Student: How does a binder grip a site where greasy side chains lie among lysines, glutamates and exposed loop backbone? That is the problem posed by this target, the phenylalanine--tRNA ligase beta subunit from the Parcubacteria group.

The target sequence is: MWNLLKIFHKKNDHLAGNRFPLVVVGQIIEIKKHPEADKLTIVKVDIGDKQLDIVCGANNIEVGQFVPVALEGAHLPSGVVISSKEIRGQISKGMLCSAQELGLGEDHEGIMILDKSIVKQPGQSLDSYLNNK

The starting nanobody is: QVQLVESGGGSVQAGGSLRLSCAASGYTDNNYVVAWFRQAPGKGDERVAVIIVSGGLTNYADSVKGRFTISQDNAKNTVYLQMNSLKPEDTALYYCASDDILIHGPDYANWGQGTQVTVSS

Computed backbone of the complex, before any changes:
């Protein structure tokens, strides 16, 4: 009972008061060509505890940048619900988000690039990042 | 297999309106994006409107804002482009493209054949 209450509290803290539940800050650590789609990349993103491979078609990203990463199960303001899925033969474990999908701007074509000077660490919630303005 | 078929093109005088349709077959859910592109004679492709089908979120090129409206009928898997206040500069081959919702760039996996729009003075 006692340990379950503590675990339950941790789970609720990740969801409570969250404008962007299941959206975290990720750092791009590798970009490589998609083996079967010339205009797609497989982006390896560090989210603190682990690294995810995410298929992406945006042209505005580079290694070292911090980006919003929607994890599996995220419900975005755009109406998008994120799942792990196969994209042209490669498993994508989430989505790198544009400002439009987050309701933070009108750019859909490019991925939102976060300000490196205010990111605290990979894996922090996007809400935490936005509150540190 | 995804296929896109455009219709609704034609000739109209300046100031008139047309409505284009993009019928998409082969999708089993609404997790895709549709864009309308146009190619005017001697010019490159311009993406004029985008819709995220799952939530209906839209975006427009500055050249068509306030005049064009992209919309959807998910029961028919069809995306529309309502074009109002047409100008001779809107004369182009109009075509739709679609891809997975994870795709943000200008390169789409599926393309239609296009429908001609001609706007006379």
């Amino acid at each position: 009972m006692w340990n379950l209450l503590k675990i339950f509290h941790k789970k609720n803290d990740h969801l409570a008061g969250n404008r962007f539940p299941l959206v975290v800050v990720g750092q791009i650590i590798e970009i490589k060509k998609h083996p079967e789609a010339d205009k797609l990349t497989i982006v390896k993103v560090d989210i603190g505890d682990k690294q995810l491979d995410i298929v992406c078609g945006a042209n505005n990203i580079e290694v070292g940048q911090f980006v919003p990463v929607a994890l599996e199960g995220a419900h975005l303001p755009s109406g998008v619900v994120i799942s792990s899925k196969e994209i042209r033969g490669q498993i994508s474990k989430g989505m790198l988000c544009s400002a439009q999908e987050l309701g933070l701007g009108e750019d859909h074509e490019g991925i939102m690039i976060l300000d490196k000077s205010i990111v605290k660490q990979p894996g922090q919630s996007l809400d935490s990042y936005l509150n540190n303005k | 297999q995804v296929q896109l078929v455009e219709s609704g093109g034609g000739s109209v005088q300046a100031g008139g309106s047309l409505r284009l349709s993009c019928a998409a077959s082969g999708y089993t859910d609404n997790n895709y994006v549709v864009a309308w592109f146009r190619q005017a004679p001697g010019k490159g492709d311009e993406r004029v409107a985008v819709i995220i089908v799952s939530g209906g979120l839209t975006n427009y090129a500055d050249s068509v804002k306030g005049r064009f409206t992209i919309s959807q009928d998910n029961a028919k898997n069809t995306v529309y482009l309502q074009m109002n206040s047409l100008k001779p500069e809107d004369t182009a081959l109009y075509y739709c493209a679609s891809d997975d919702i994870l795709i943000h760039g200008p390169d789409y996996a599926n393309w239609g054949q296009g429908t001609q729009v001609t706007v006379s003075s």

Tutor: It has to cover the nonpolar surface while giving the polar groups suitable partners. Every structure and binding effect here is predicted, and none is measured. Numbering runs sequentially along each chain, with no antibody scheme.

At the start, the binder's CDR3 lays I101, L102 and I103 against a target patch of V80, I87, M95 and L40, while binder H104 hydrogen bonds to target E101. Binder D99, D100 and D107 form salt bridges with target R88, K85 and K39, respectively. CDR2 meets the target around Q100 and H108, and framework R47 pairs with target E109.

Student: What does D107->L in CDR3 do?

Tutor: This mutant is predicted to bind worse. The aspartate rests against target K39 and pairs with its charge, whereas the leucine cannot be placed with confidence. Losing the salt bridge is the likely cost, so D107 stays.

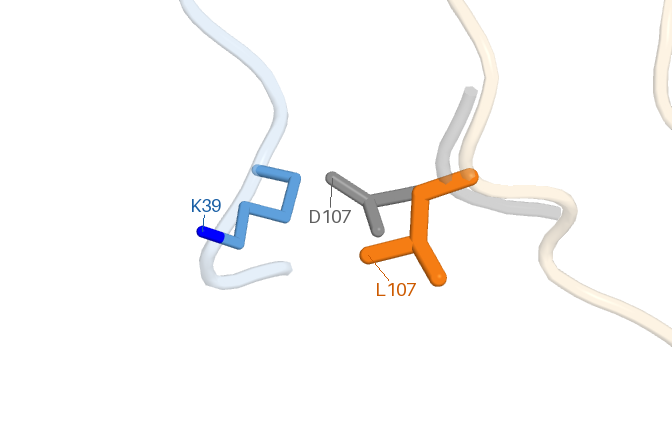
Binder D107->L beside target K39, with the old side chain gray, the new one orange and the target's residues blue. These views use one predicted model apiece and draw its polar contacts as dashes; the text follows the consensus of the predictions, so the two can differ.

Student: And its neighbor, P106->S?

Tutor: Computed binding is about the same. Proline lies against target E109, while serine finds no lasting partner; elsewhere, binder N59 gains contact with target H108. The proline's contact seems dispensable, but the starting nanobody remains the best design so far.

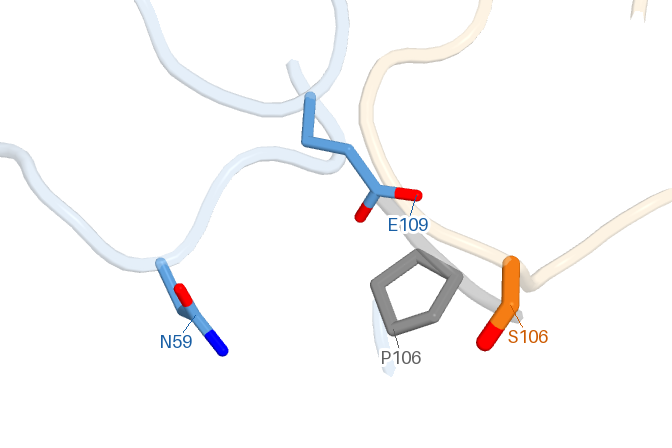
Binder P106->S with the target's N59 and E109.

Student: What about N31->I, in CDR1?

Tutor: Predicted affinity falls. Asparagine only grazes target K85, yet with isoleucine there is no reliable bound arrangement. So faint a contact does not explain the loss, though a branched, nonpolar side chain may sit poorly here. N31 is kept.

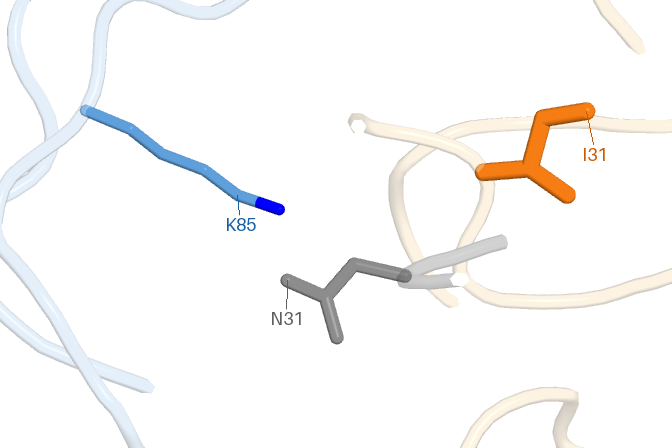
Binder N31->I with target K85.

Student: How does G105->V in CDR3 fare?

Tutor: Predicted affinity hardly moves. Glycine skims target G57 and E109, while valine settles against G57 and A58. Binder I103 gains a backbone hydrogen bond to target G57, and binder H104 reaches target S98. However, binder R47 loses its salt bridge, and CDR3 gives up packing against target I87 and M95. The gains and losses may cancel, and the substitution is not carried forward.

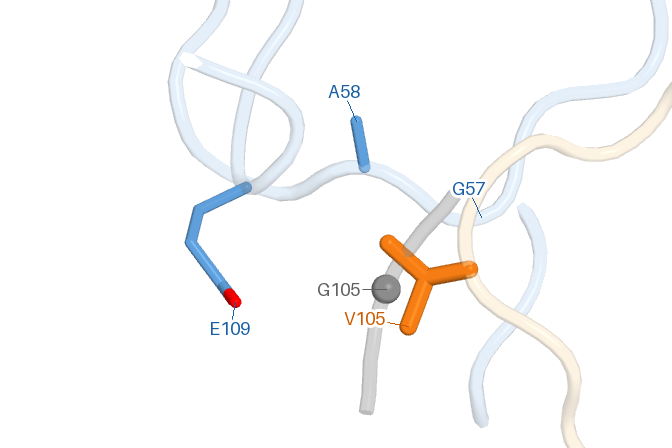
Binder G105->V with target G57, A58 and E109.

Student: What happens with I52->V in CDR2?

Tutor: It is predicted to bind about as well. Isoleucine leans on target H108, while the shorter valine just brushes target S78 and V80. Binder N59 picks up contact with H108, which may compensate. The best design so far is unchanged.

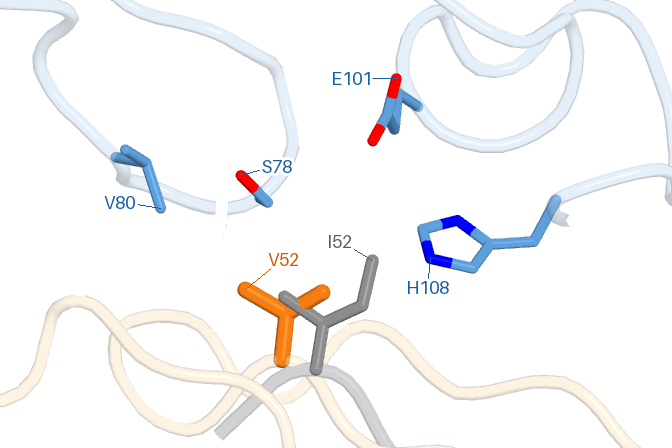
Binder I52->V with target S78, V80, E101 and H108.

Student: And I103->S in CDR3?

Tutor: Computed binding goes down. Isoleucine makes a hydrophobic contact with target L40, and the serine's placement is uncertain. A small hydroxyl side chain probably cannot cover that greasy surface, so I103 stays.

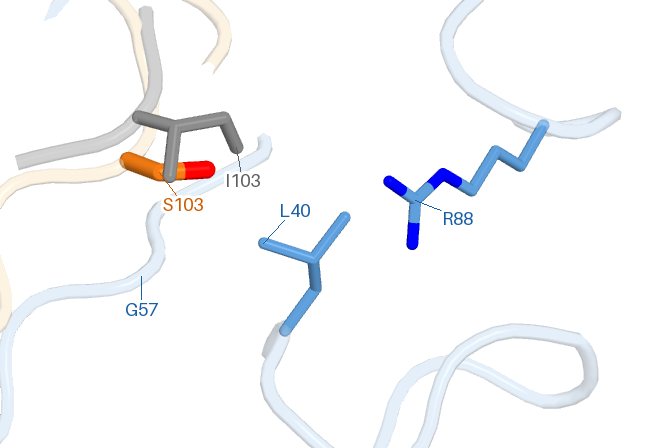
Binder I103->S with target L40, G57 and R88.

Student: What does N59->V do in the binder's CDR2?

Tutor: It leaves predicted affinity roughly level. Asparagine hydrogen bonds to the backbone of target E106; valine cannot, and sits against target H108 instead. This looks like an even trade of a polar contact for a nonpolar one, and the asparagine is retained.

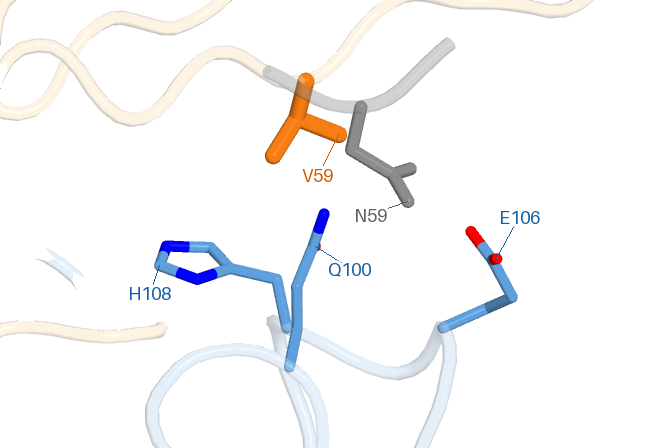
Binder N59->V with target Q100, E106 and H108.

Student: What about I52->E in CDR2?

Tutor: Predicted affinity rises, making this the best design so far. Glutamate keeps the contact with target H108 and adds one with target E101, although that brings like charges together, which is normally unfavorable. Binder L57 also reaches E101, and the backbone of binder I103 gains hydrogen bonds to the backbone of target G57 and A58. The benefit may come from this wider settling of the loops. E52 is carried forward.

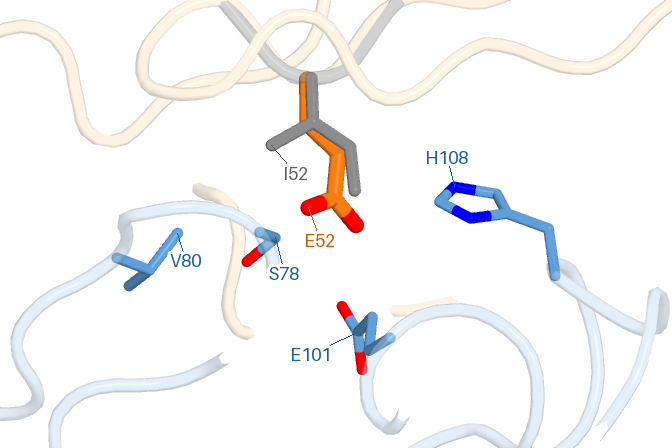
Binder I52->E with target S78, V80, E101 and H108.

Student: With E52 in place, how does I103->L fare?

Tutor: The mutant is predicted to bind worse. Leucine preserves the contact with target L40 and the backbone hydrogen bonds, and even adds target V55 and I87, while binder D100 loses its own contact with I87. The contacts do not clearly explain the result. Since serine also does worse, isoleucine's particular shape may matter, and it stays.

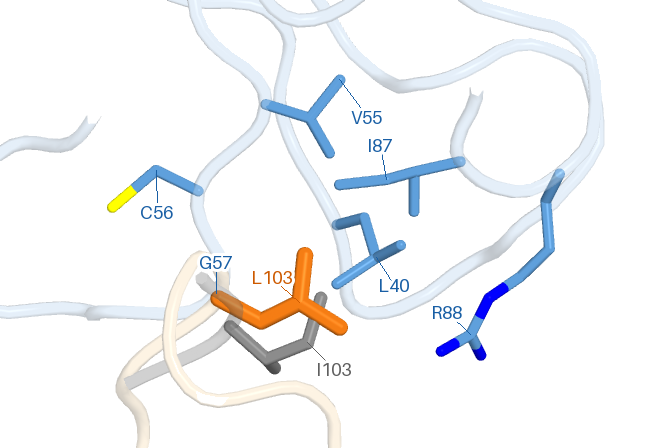
Binder I103->L with target L40, V55, C56, G57, I87 and R88.

Student: And N31->D in CDR1?

Tutor: Computed binding goes down. Asparagine lightly touches target V80, V81 and K85, whereas aspartate forms a salt bridge with K85. Binder N59 also gains a hydrogen bond to target Q100. But binder E52 leaves target H108, and binder I103 loses its backbone bonds to target G57 and A58. The new charge pair may draw the binder out of a better position, so N31 remains.

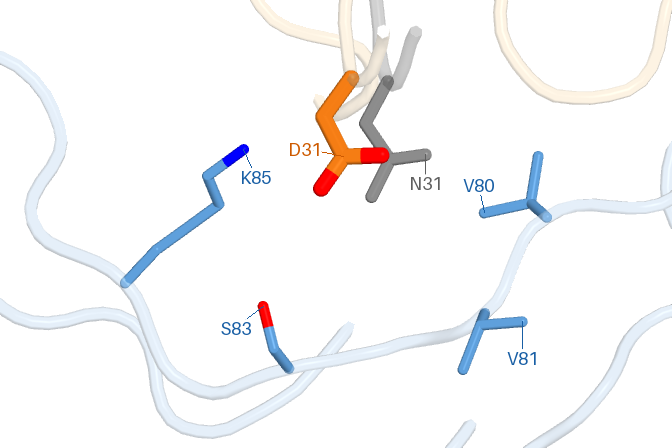
Binder N31->D with target V80, V81, S83 and K85.

Student: What does removing a side chain do, as in E52->G?

Tutor: Predicted affinity is about the same as for the best design so far. Glycine gives up the glutamate's contacts with target E101 and H108, and binder L57 also parts from E101, so those contacts seem inessential. Perhaps the earlier gain comes from removing a beta-branched, nonpolar residue, which glutamate and glycine both achieve and valine does not. E52 is kept.

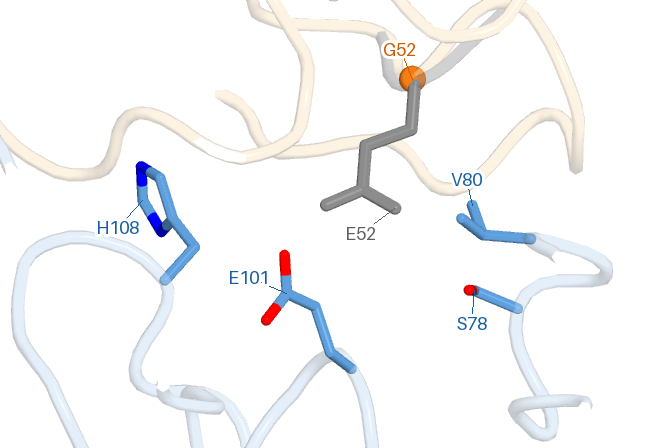
Binder E52->G with target S78, V80, E101 and H108.

Student: What about N31->M?

Tutor: This mutant is predicted to bind far worse. The asparagine's light contacts with target V80, V81 and K85 give way to a methionine with no dependable placement. Together with the isoleucine result, this suggests that larger nonpolar side chains do not suit the position, though the contacts leave the size of the drop unexplained. N31 stays.

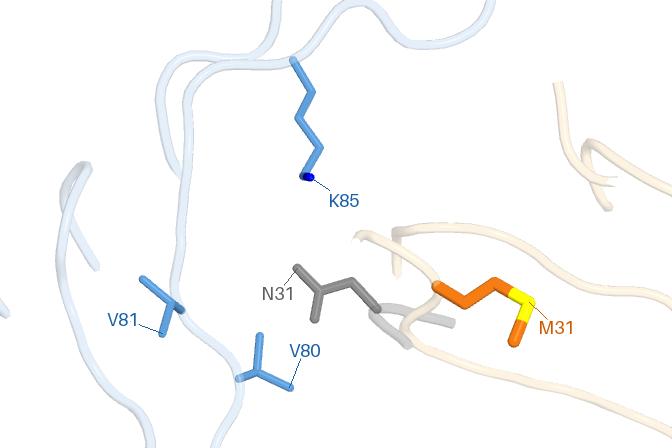
Binder N31->M with target V80, V81 and K85.

Student: How does I101->V in CDR3 turn out?

Tutor: Computed binding goes up. Isoleucine contacts target V80 and M95, while valine keeps only V80. A lost contact does not itself explain a gain, but trimming one carbon may let the loop sit more comfortably on the hydrophobic patch. The best design so far now carries E52 and V101.

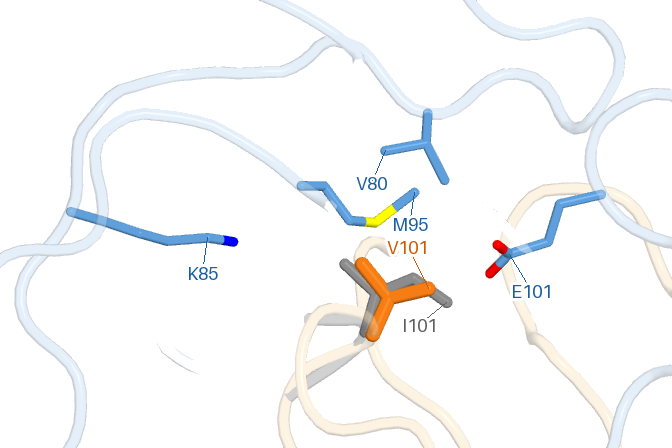
Binder I101->V with target V80, K85, M95 and E101.

Student: And next door, D100->S?

Tutor: Predicted affinity falls. Aspartate lies against target K85 and I87 and forms a salt bridge with the lysine; serine merely grazes I87. Binder D29 takes over the pairing with K85, and binder H104 gains a hydrogen bond to the backbone of target L96. Binder I103 reaches I87 but loses its backbone bond to target G57. These replacements apparently do not make up for a well-placed carboxylate, so D100 is retained.

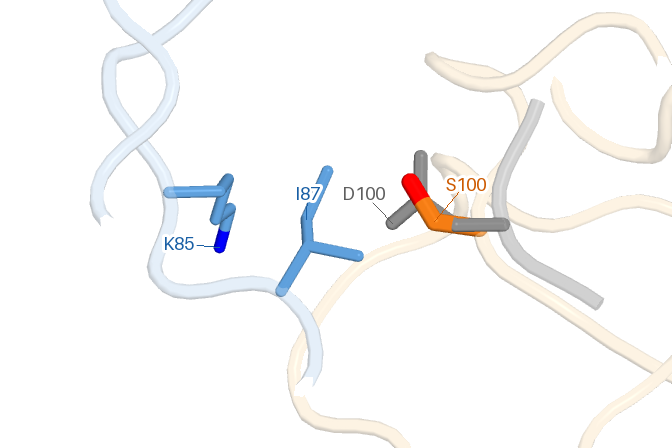
Binder D100->S with target K85 and I87.

Student: What does N31->D do now that the binder has V101?

Tutor: Again it is predicted to bind worse. In this background, asparagine hydrogen bonds to the backbone of target V81, and aspartate trades that for a salt bridge with target K85. Binder E52 leaves target E101 and hydrogen bonds to target S78, while backbone bonds vanish between binder G55 and target S78 and between binder I103 and target G57. Both aspartate mutants lose that G57 bond, suggesting that this salt bridge comes at the expense of backbone fit. N31 is kept.

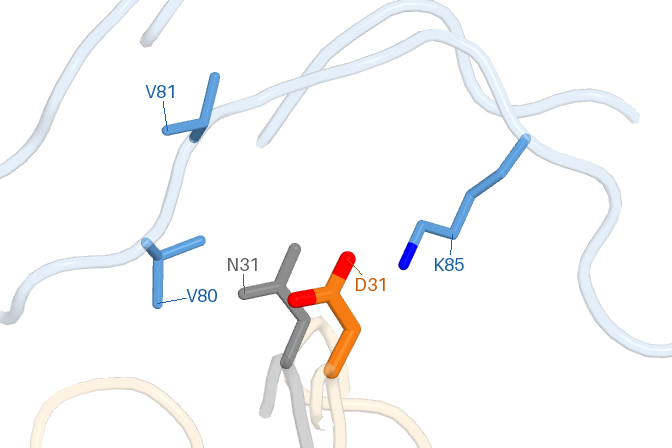
Binder N31->D with target V80, V81 and K85.

Student: What about G55->S in CDR2?

Tutor: Computed binding goes down. Glycine makes a backbone-to-backbone hydrogen bond with target S78, whereas serine simply rests against that residue. Binder E52 and L57 both lose contact with target E101. Glycine may permit a close approach or backbone shape that a side chain hinders, and it stays.

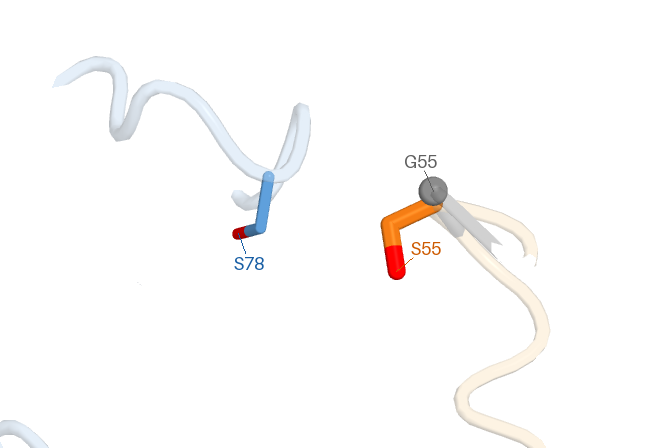
Binder G55->S with target S78.

Student: And L102->I in CDR3?

Tutor: Predicted affinity rises, and the substitution is kept. Leucine contacts target K85, I87 and M95, while isoleucine holds K85 and M95 only. The contacts alone do not account for the gain. Moving the branch nearer the backbone may steady the loop or fit the surface better while preserving its nonpolar character.

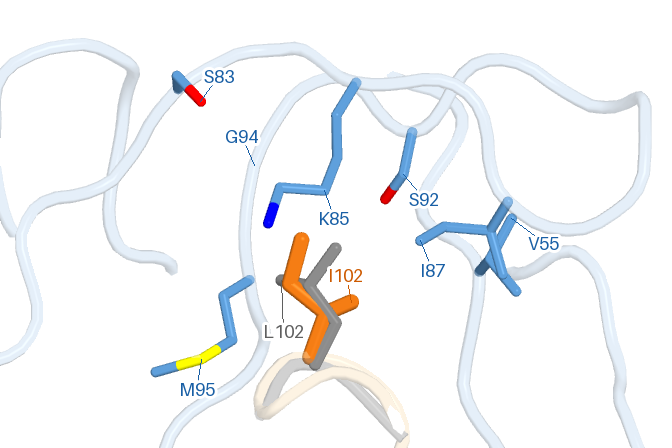
Binder L102->I with nearby target residues, including K85, I87 and M95.

Student: Which design is best overall?

Tutor: The one carrying I52->E, I101->V and L102->I. It is predicted to bind far better than the starting nanobody, with moderate confidence in the modelled interface.

Its sequence is: QVQLVESGGGSVQAGGSLRLSCAASGYTDNNYVVAWFRQAPGKGDERVAVIEVSGGLTNYADSVKGRFTISQDNAKNTVYLQMNSLKPEDTALYYCASDDVIIHGPDYANWGQGTQVTVSS

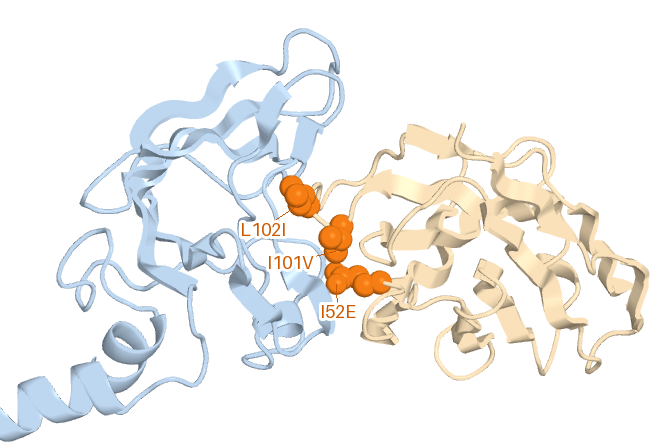
The final complex, with the target pale blue, the binder pale orange and the side chains that differ from the start as orange spheres.

Student: So what does this target want from a binder?

Tutor: The predictions favor a closely fitted hydrophobic stretch in CDR3: V101 on target V80, I102 on target K85 and M95, and I103 on target L40. Binder H104 adds packing and a hydrogen bond to target E101, and the backbones of binder I103 and H104 bond to target G57 and A58. Around that core sit complementary charges. Aspartate is favored at binder positions 100 and 107, facing target K85 and K39; the salt bridges of binder D99 and R47 persist, though no substitution tests them directly.

At the edges, the predictions favor asparagine at binder position 31 and glycine at 55, both bonding to target backbone. Binder position 52 does better with glutamate or glycine than with isoleucine or valine, while 59, 105 and 106 tolerate the substitutions tried. The changes to avoid in the binder are bulky nonpolar residues or aspartate at 31, serine at 55, serine or leucine at 103, and loss of the carboxylates at 100 and 107. On this surface, computed binding appears to depend more on side-chain shape and backbone fit than on adding contacts.